Biochemist: What is the target, and where is the site?

Structural biologist: It is a SlyX family protein from Rhodocyclales. The site is a helical stretch with acidic, hydrophobic and basic side chains.

Biochemist: The target sequence is MMDGSIEERFARIESKLALAEDTVDALNMTVFRQQKQIERLQTQLAEMHRQMATLKPDSRRDLRDEIPPHY

The starting nanobody, numbered sequentially, is QVQLQESGGGLVQAGGSLRLSCAASGTISDFYFMGWYRQAPGKERELVAGISRSGSTIYADSVKGRFTISRDNAKNTVYLQMNSLKPEDTAVYYCAVSRDLLWVLHPEYFYWGQGTQVTVSS

The two are predicted to dock like this:
């Protein structure tokens, strides 16, 4: 028969493993939600860039008309 | 080795309902993730719904409130109840499962079904 201290060690390890697995499960869900939020922000940024491209081209020429400092 | 059998797809009118099932065979009580992905022509495969071993669920924004995922561990089966179907839901739906604890980071370790067609007509 295994002594009781070995069985107690297995029980402690199993409890820690279950807690670690639950923690990783929560992290999986968090990572998924963060990935989706990043995708939403990237889509919004791309739409903003498309909308800016339909504005008057003259707003972009102002930068080209200025004499930049040389250095 | 894991083998997956999907069922429940078909043709349905907009506003209708379908229930997808996916039964896994082999030693399968250890899946950390079970879920459904879909792929429409010309688009990338996307997650529709997933359920973790602990019962936590995730849904794509486009299906939240209309689709419900569940699992029956005794039958090693995952279900997707699809209500209020729209033409945009038309796709091949794939069952996916993972034995990997870090499933969100390692989709390359997923086992995949062959897919079932869902077609929603207007």
């Amino acid at each position: 028969m295994m002594d009781g201290s070995i069985e107690e060690r297995f029980a402690r390890i199993e409890s820690k493993l279950a807690l670690a697995e639950d923690t990783v499960d929560a992290l999986n869900m968090t990572v998924f939600r963060q990935q989706k939020q990043i995708e939403r922000l990237q889509t919004q940024l791309a739409e903003m860039h498309r909308q800016m491209a339909t504005l008057k081209p003259d707003s972009r020429r102002d930068l080209r008309d200025e004499i930049p400092p040389h250095y | 080795q894991v083998q997956l059998q999907e069922s429940g797809g078909g043709l349905v009118q907009a506003g209708g309902s379908l229930r997808l099932s996916c039964a896994a065979s082999g030693t399968i009580s250890d899946f950390y993730f079970m879920g459904w992905y879909r792929q429409a022509p010309g688009k990338e495969r996307e997650l529709v719904a997933g359920i973790s071993r602990s019962g936590s669920t995730i849904y794509a924004d486009s299906v939240k409130g209309r689709f419900t995922i569940s699992r029956d561990n005794a039958k090693n089966t995952v279900y997707l109840q699809m209500n209020s179907l729209k033409p945009e839901d038309t796709a091949v739906y794939y069952c996916a499962v993972s034995r990997d604890l870090l499933w969100v980071l390692h989709p390359e370790y997923f086992y995949w079904g062959q897919g079932t067609q869902v077609t929603v007509s207007s």

Structural biologist: All the structures, and every gain, loss or tie in binding, are computed rather than measured.

Biochemist: How does S52W, in CDR2, stack up against the starting design?

Structural biologist: Far behind it in predicted binding. Ser52 hydrogen-bonds to the target's Asp25, and with tryptophan no reliable pose emerges. The large ring probably cannot fit where the hydroxyl sits.

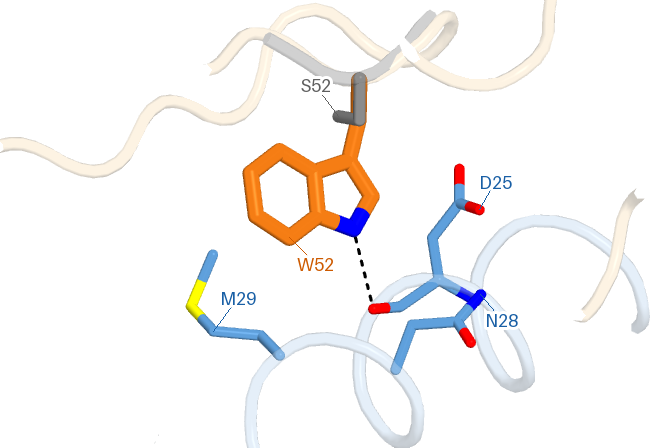
S52W near the target's Asp25, Asn28 and Met29, with the old side chain gray, the new one orange and target residues blue. The close-ups each come from a single predicted structure, whose polar contacts are dashed; the text follows the consensus of the predictions, so the two can differ.

Biochemist: Does W103H, in CDR3, bind less well than the current lead?

Structural biologist: Yes, much less well, by prediction. Trp103 rests against the target's Asn28 and Met29. The smaller, more polar histidine presumably cannot cover that surface, and the model finds no convincing complex.

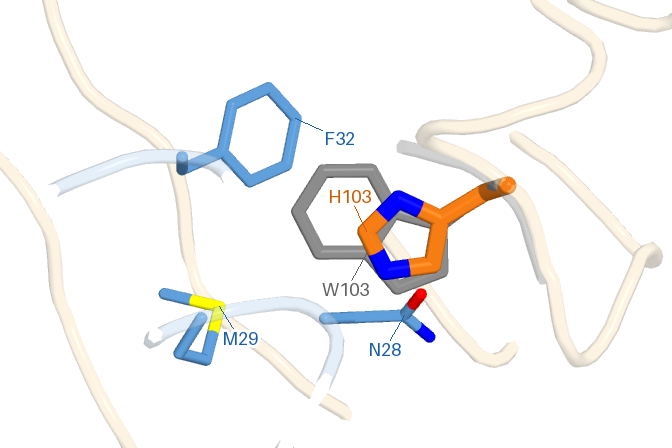
W103H beside the target's Asn28, Met29 and Phe32.

Biochemist: Which way does Y32D, in CDR1, move binding?

Structural biologist: Neither way appreciably, the model says. The binder's Tyr32 touches and hydrogen-bonds to the target's Glu21, while aspartate makes no lasting contact. That interaction seems dispensable here, and the starting design remains the lead.

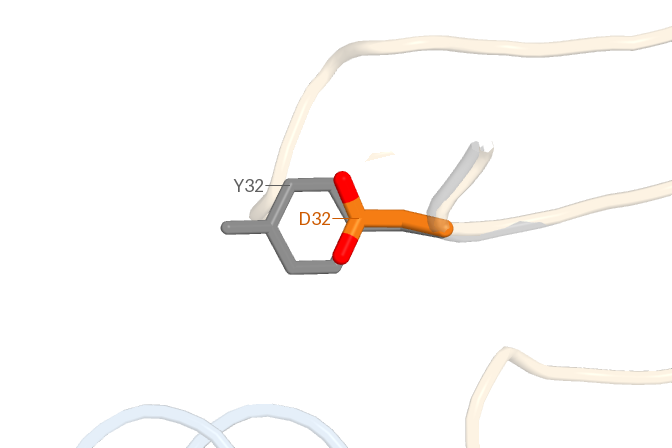
Y32D, with the old binder laid onto the new pose and no target residue close enough to be drawn.

Biochemist: Would I58L/V104S hurt binding?

Structural biologist: Yes, it is predicted to. In CDR2, Leu58 keeps isoleucine's contacts with the target's Met29 and Phe32. In CDR3, Ser104 adds a hydrogen bond to the target's Asn28 but gives up valine's contact with Phe32. Elsewhere, the binder's Ser56 gains a bond to Asp25, while its Tyr32 loses Glu21 and its Asp61 loses a salt bridge to Arg40. Reduced hydrophobic contact may matter, but neither mutation can be blamed alone.

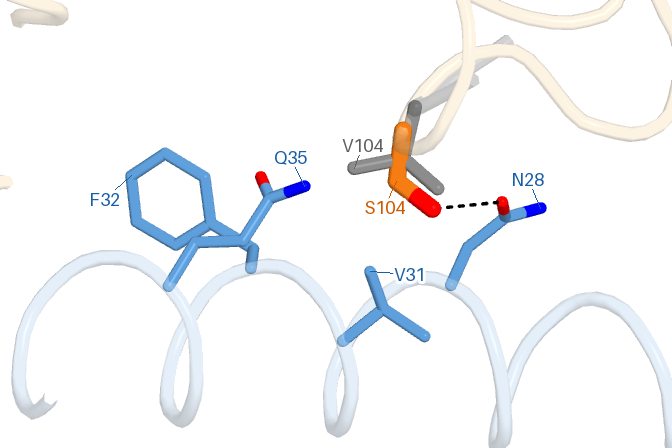
V104S with the target's Asn28, Val31, Phe32 and Gln35.

Biochemist: Does W103G show enhanced affinity?

Structural biologist: No, predicted affinity is greatly diminished, with no dependable pose. Glycine removes the ring that lies on the target's Asn28 and Met29, and may also loosen the loop.

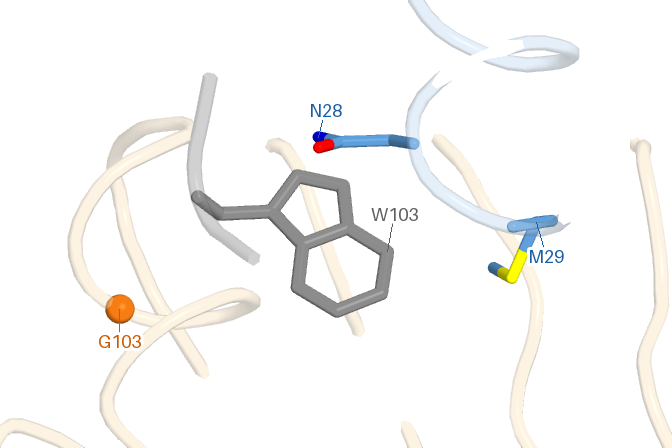
W103G next to the target's Asn28 and Met29.

Biochemist: How does W103F/V104L compare with the current lead?

Structural biologist: It is predicted to fall far behind. The original pair covers the target's Asn28, Met29, Val31 and Phe32, and the new pair gives no credible complex. Both replacements are hydrophobic, so shape probably matters too, though their effects cannot be separated.

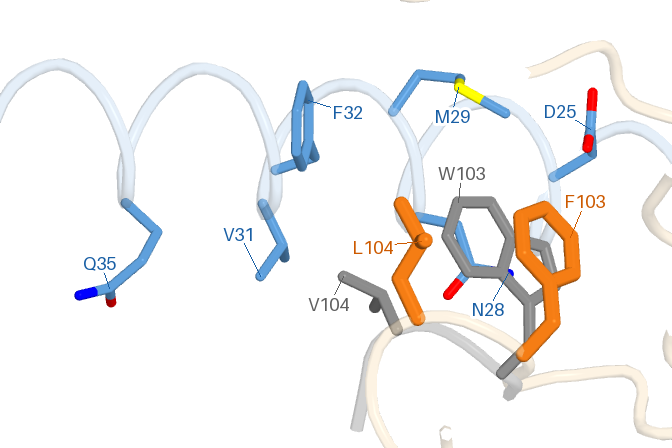
W103F/V104L near the target's Asn28, Met29, Val31 and Phe32.

Biochemist: Does V104K bind less well?

Structural biologist: Yes, far less well in the model, which cannot place it reliably. Val104 nestles against the target's Val31 and Phe32, with its backbone bonded to Asn28. A long, charged side chain likely suits that greasy patch poorly.

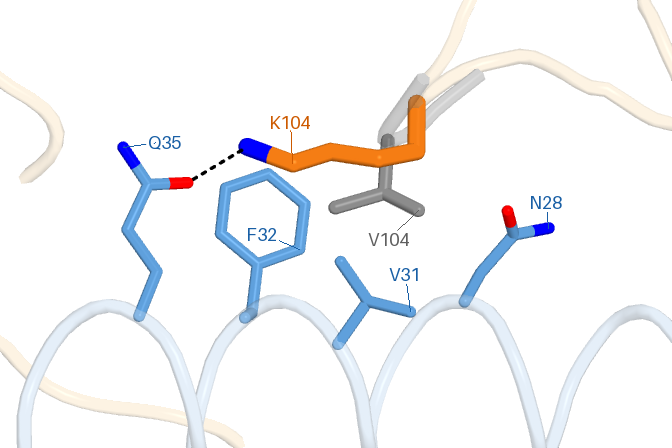
V104K facing the target's Asn28, Val31 and Phe32.

Biochemist: In which direction does S54N/T57S, in CDR2, shift binding?

Structural biologist: Upward, by prediction, and it becomes the current lead. Ser54 hydrogen-bonds to the target's Asp25, whereas Asn54 bonds to both Asp22 and Asp25 and rests against the latter. Ser57 grazes the target's Met29 and Arg33, where threonine has no stable contact, and the binder's Tyr32 stops packing against Glu21. The amide's longer reach is a plausible cause, but the mutations come together.

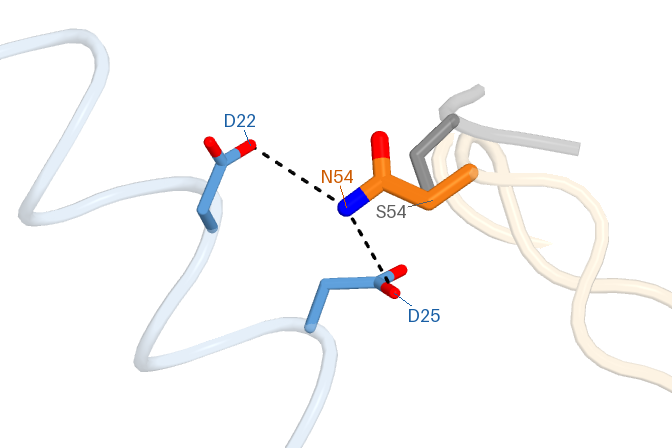
S54N with the target's Asp22 and Asp25.

Biochemist: Would L102I, in CDR3, hurt?

Structural biologist: No, little effect is expected, and the lead stays. Both isomers only brush the target's Val24 and Asn28. The binder's Asn54 loses its packing against Asp25, at no evident cost.

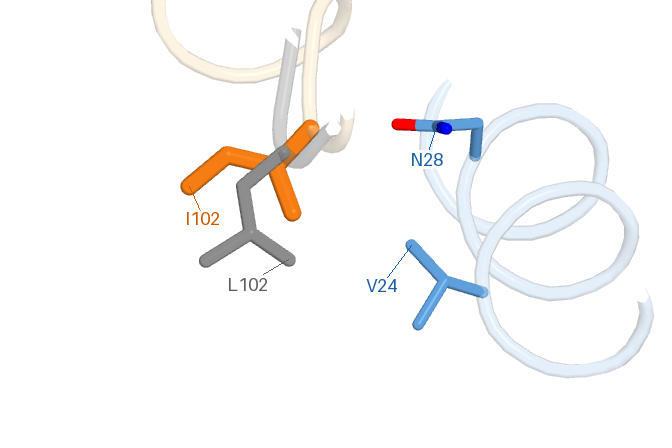
L102I beside the target's Val24 and Asn28.

Biochemist: Does N54F/V104R enhance affinity?

Structural biologist: No, computed affinity drops sharply, and no trustworthy pose remains. Phenylalanine cannot donate Asn54's hydrogen bonds to the target's Asp22 and Asp25, and arginine brings charge to Val104's hydrophobic patch. Either could be responsible.

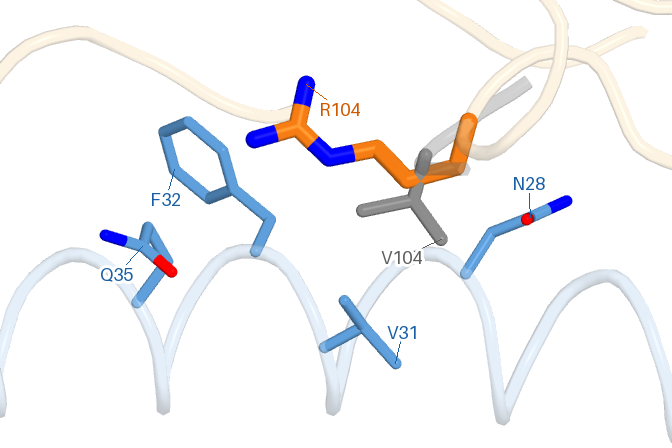
V104R near the target's Asn28, Val31, Phe32 and Gln35.

Biochemist: Where does Y32D/L102N stand against the current lead?

Structural biologist: Far behind in the prediction, with no settled pose. In the lead, Tyr32 bonds to the target's Glu21, and Leu102 just skims Val24 and Asn28. Such light contacts hardly explain the drop. Y32D alone is neutral in the starting design, so suspicion falls on polar Asn102 or the combination.

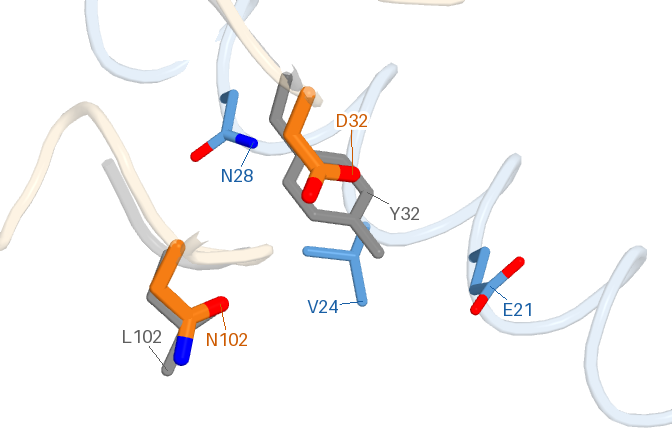
Y32D/L102N with the target's Glu21, Val24 and Asn28.

Biochemist: Does W103P bind less well than the lead?

Structural biologist: Yes, much less well, as computed. Trp103 here spans the target's Asn28, Met29 and Phe32. Proline lacks that broad face and constrains the backbone, which may be why no reliable complex appears.

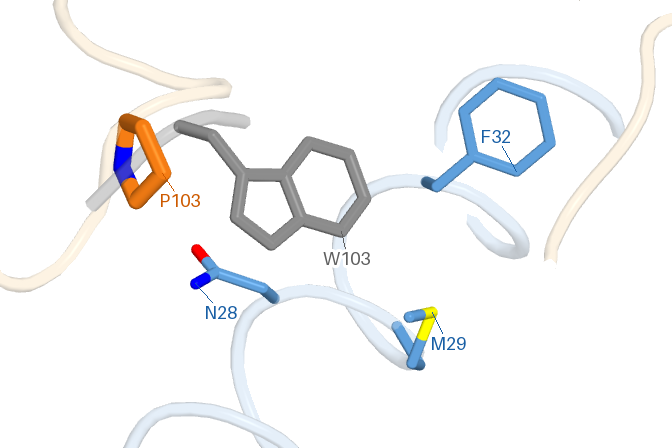
W103P against the target's Asn28, Met29 and Phe32.

Biochemist: Which way does binding go with S56F, in CDR2?

Structural biologist: Downward, in the model. Ser56 only grazes the target's Met29, while phenylalanine lies against both Asp25 and Met29. However, the binder's Asn54 stops packing against Asp25, and its Val104 loses the backbone bond to Asn28. An uncharged ring may be a poor partner for the carboxylate.

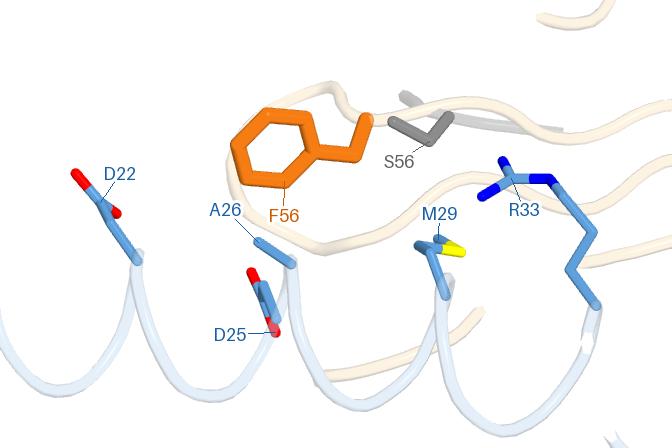
S56F near the target's Asp22, Asp25, Ala26 and Met29.

Biochemist: Would F33W, in CDR1, hurt?

Structural biologist: No, predicted binding is about the same, so the lead is unchanged. The binder's Phe33 leans on the target's Phe32, whereas tryptophan merely brushes Met29. Val104's backbone bond to Asn28 goes here too, so losing it need not be costly.

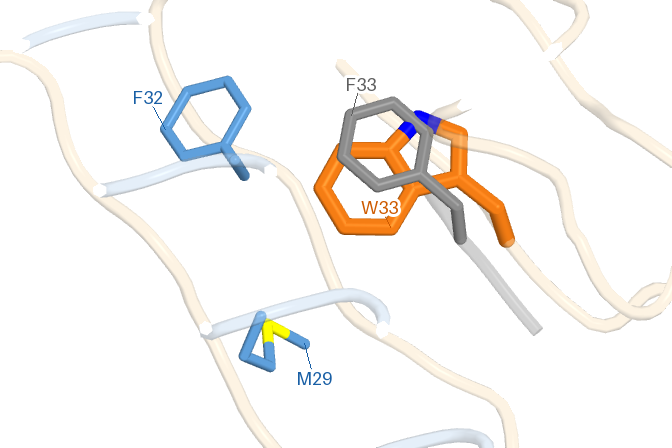
F33W beside the target's Met29 and Phe32.

Biochemist: Does L101R, in CDR3, show enhanced affinity?

Structural biologist: Yes, predicted affinity is enhanced, making this the current lead. Leu101 lies against the target's Glu21 and Val24. Arginine trades that packing for a salt bridge to Glu21 and keeps the backbone bond to Asn28. Pairing with the acid seems worth more than covering it.

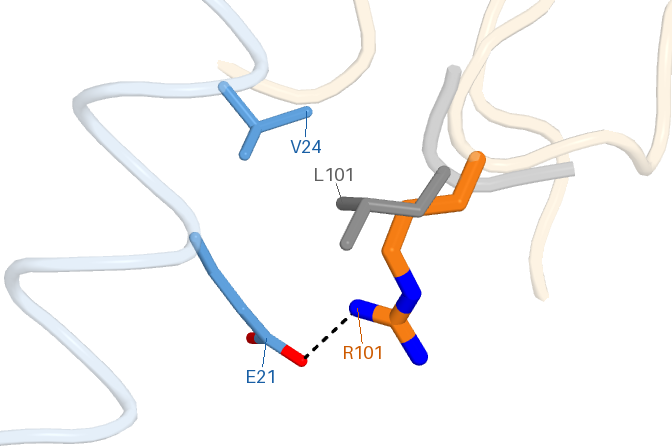
L101R with the target's Glu21 and Val24.

Biochemist: How does S56R stack up against that lead?

Structural biologist: Ahead of it in predicted binding, so it takes over. In the outgoing lead, Ser56 hydrogen-bonds to the target's Arg33. Arginine instead forms salt bridges with Asp22 and Asp25 and lies along Ala26 and Met29. Since phenylalanine also adds packing here yet fares worse, the charge probably makes the difference.

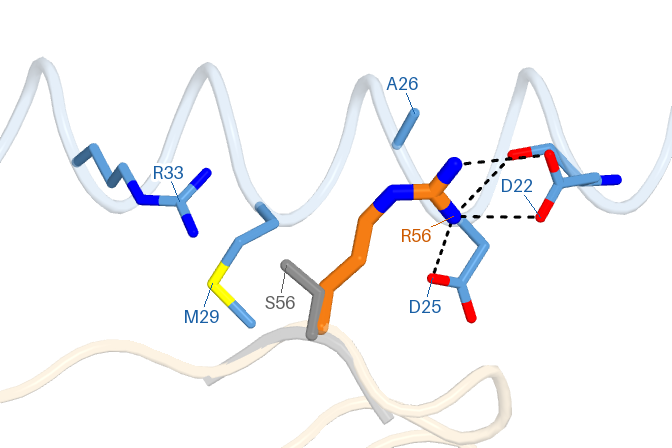
S56R among the target's Asp22, Asp25, Ala26, Met29 and Arg33.

Biochemist: Does S52F bind less well than the current lead?

Structural biologist: Yes, far less well, according to the model, which finds no convincing pose. Like tryptophan, phenylalanine removes Ser52's hydrogen bond to the target's Asp25 and probably crowds the helix.

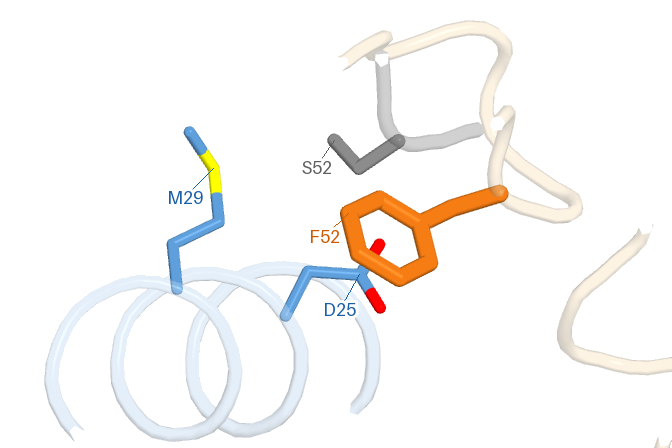
S52F next to the target's Asp25 and Met29.

Biochemist: Which design is best overall?

Structural biologist: The one carrying S54N/S56R/T57S/L101R. It is predicted to bind far better than the start, with moderate confidence in the modelled interface.

Its sequence is QVQLQESGGGLVQAGGSLRLSCAASGTISDFYFMGWYRQAPGKERELVAGISRNGRSIYADSVKGRFTISRDNAKNTVYLQMNSLKPEDTAVYYCAVSRDRLWVLHPEYFYWGQGTQVTVSS

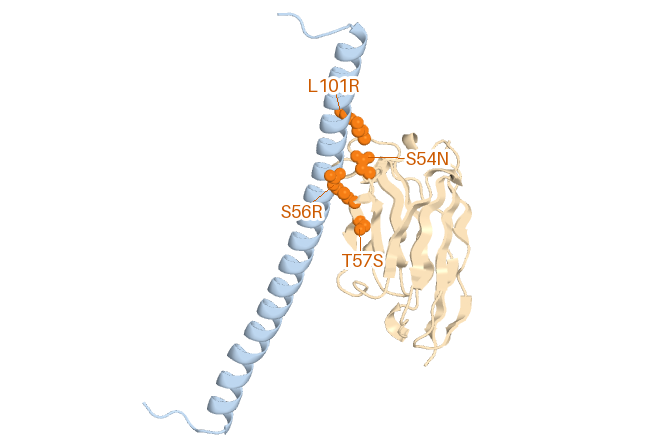
The final complex, with the target pale blue, the binder pale orange and side chains that differ from the start as orange spheres.

Biochemist: So what does this target want from a binder?

Structural biologist: At the target's acidic Glu21, Asp22 and Asp25, the predictions favor positive charges and hydrogen-bond donors. The binder supplies Arg53, Arg56 and Arg101 for salt bridges, along with Asn54 and a small Ser52.

Around the target's Asn28, Met29, Val31 and Phe32, they favor well-fitted hydrophobic side chains, especially the binder's Trp103 and Val104. Its Phe33, Leu47 and Ile58 add packing, its CDR3 backbone bonds to Asn28, and its Asp61 pairs with the target's Arg40.

They disfavor aromatic rings at binder position 52, phenylalanine at 56, smaller replacements for Trp103, and long, positively charged side chains at 104.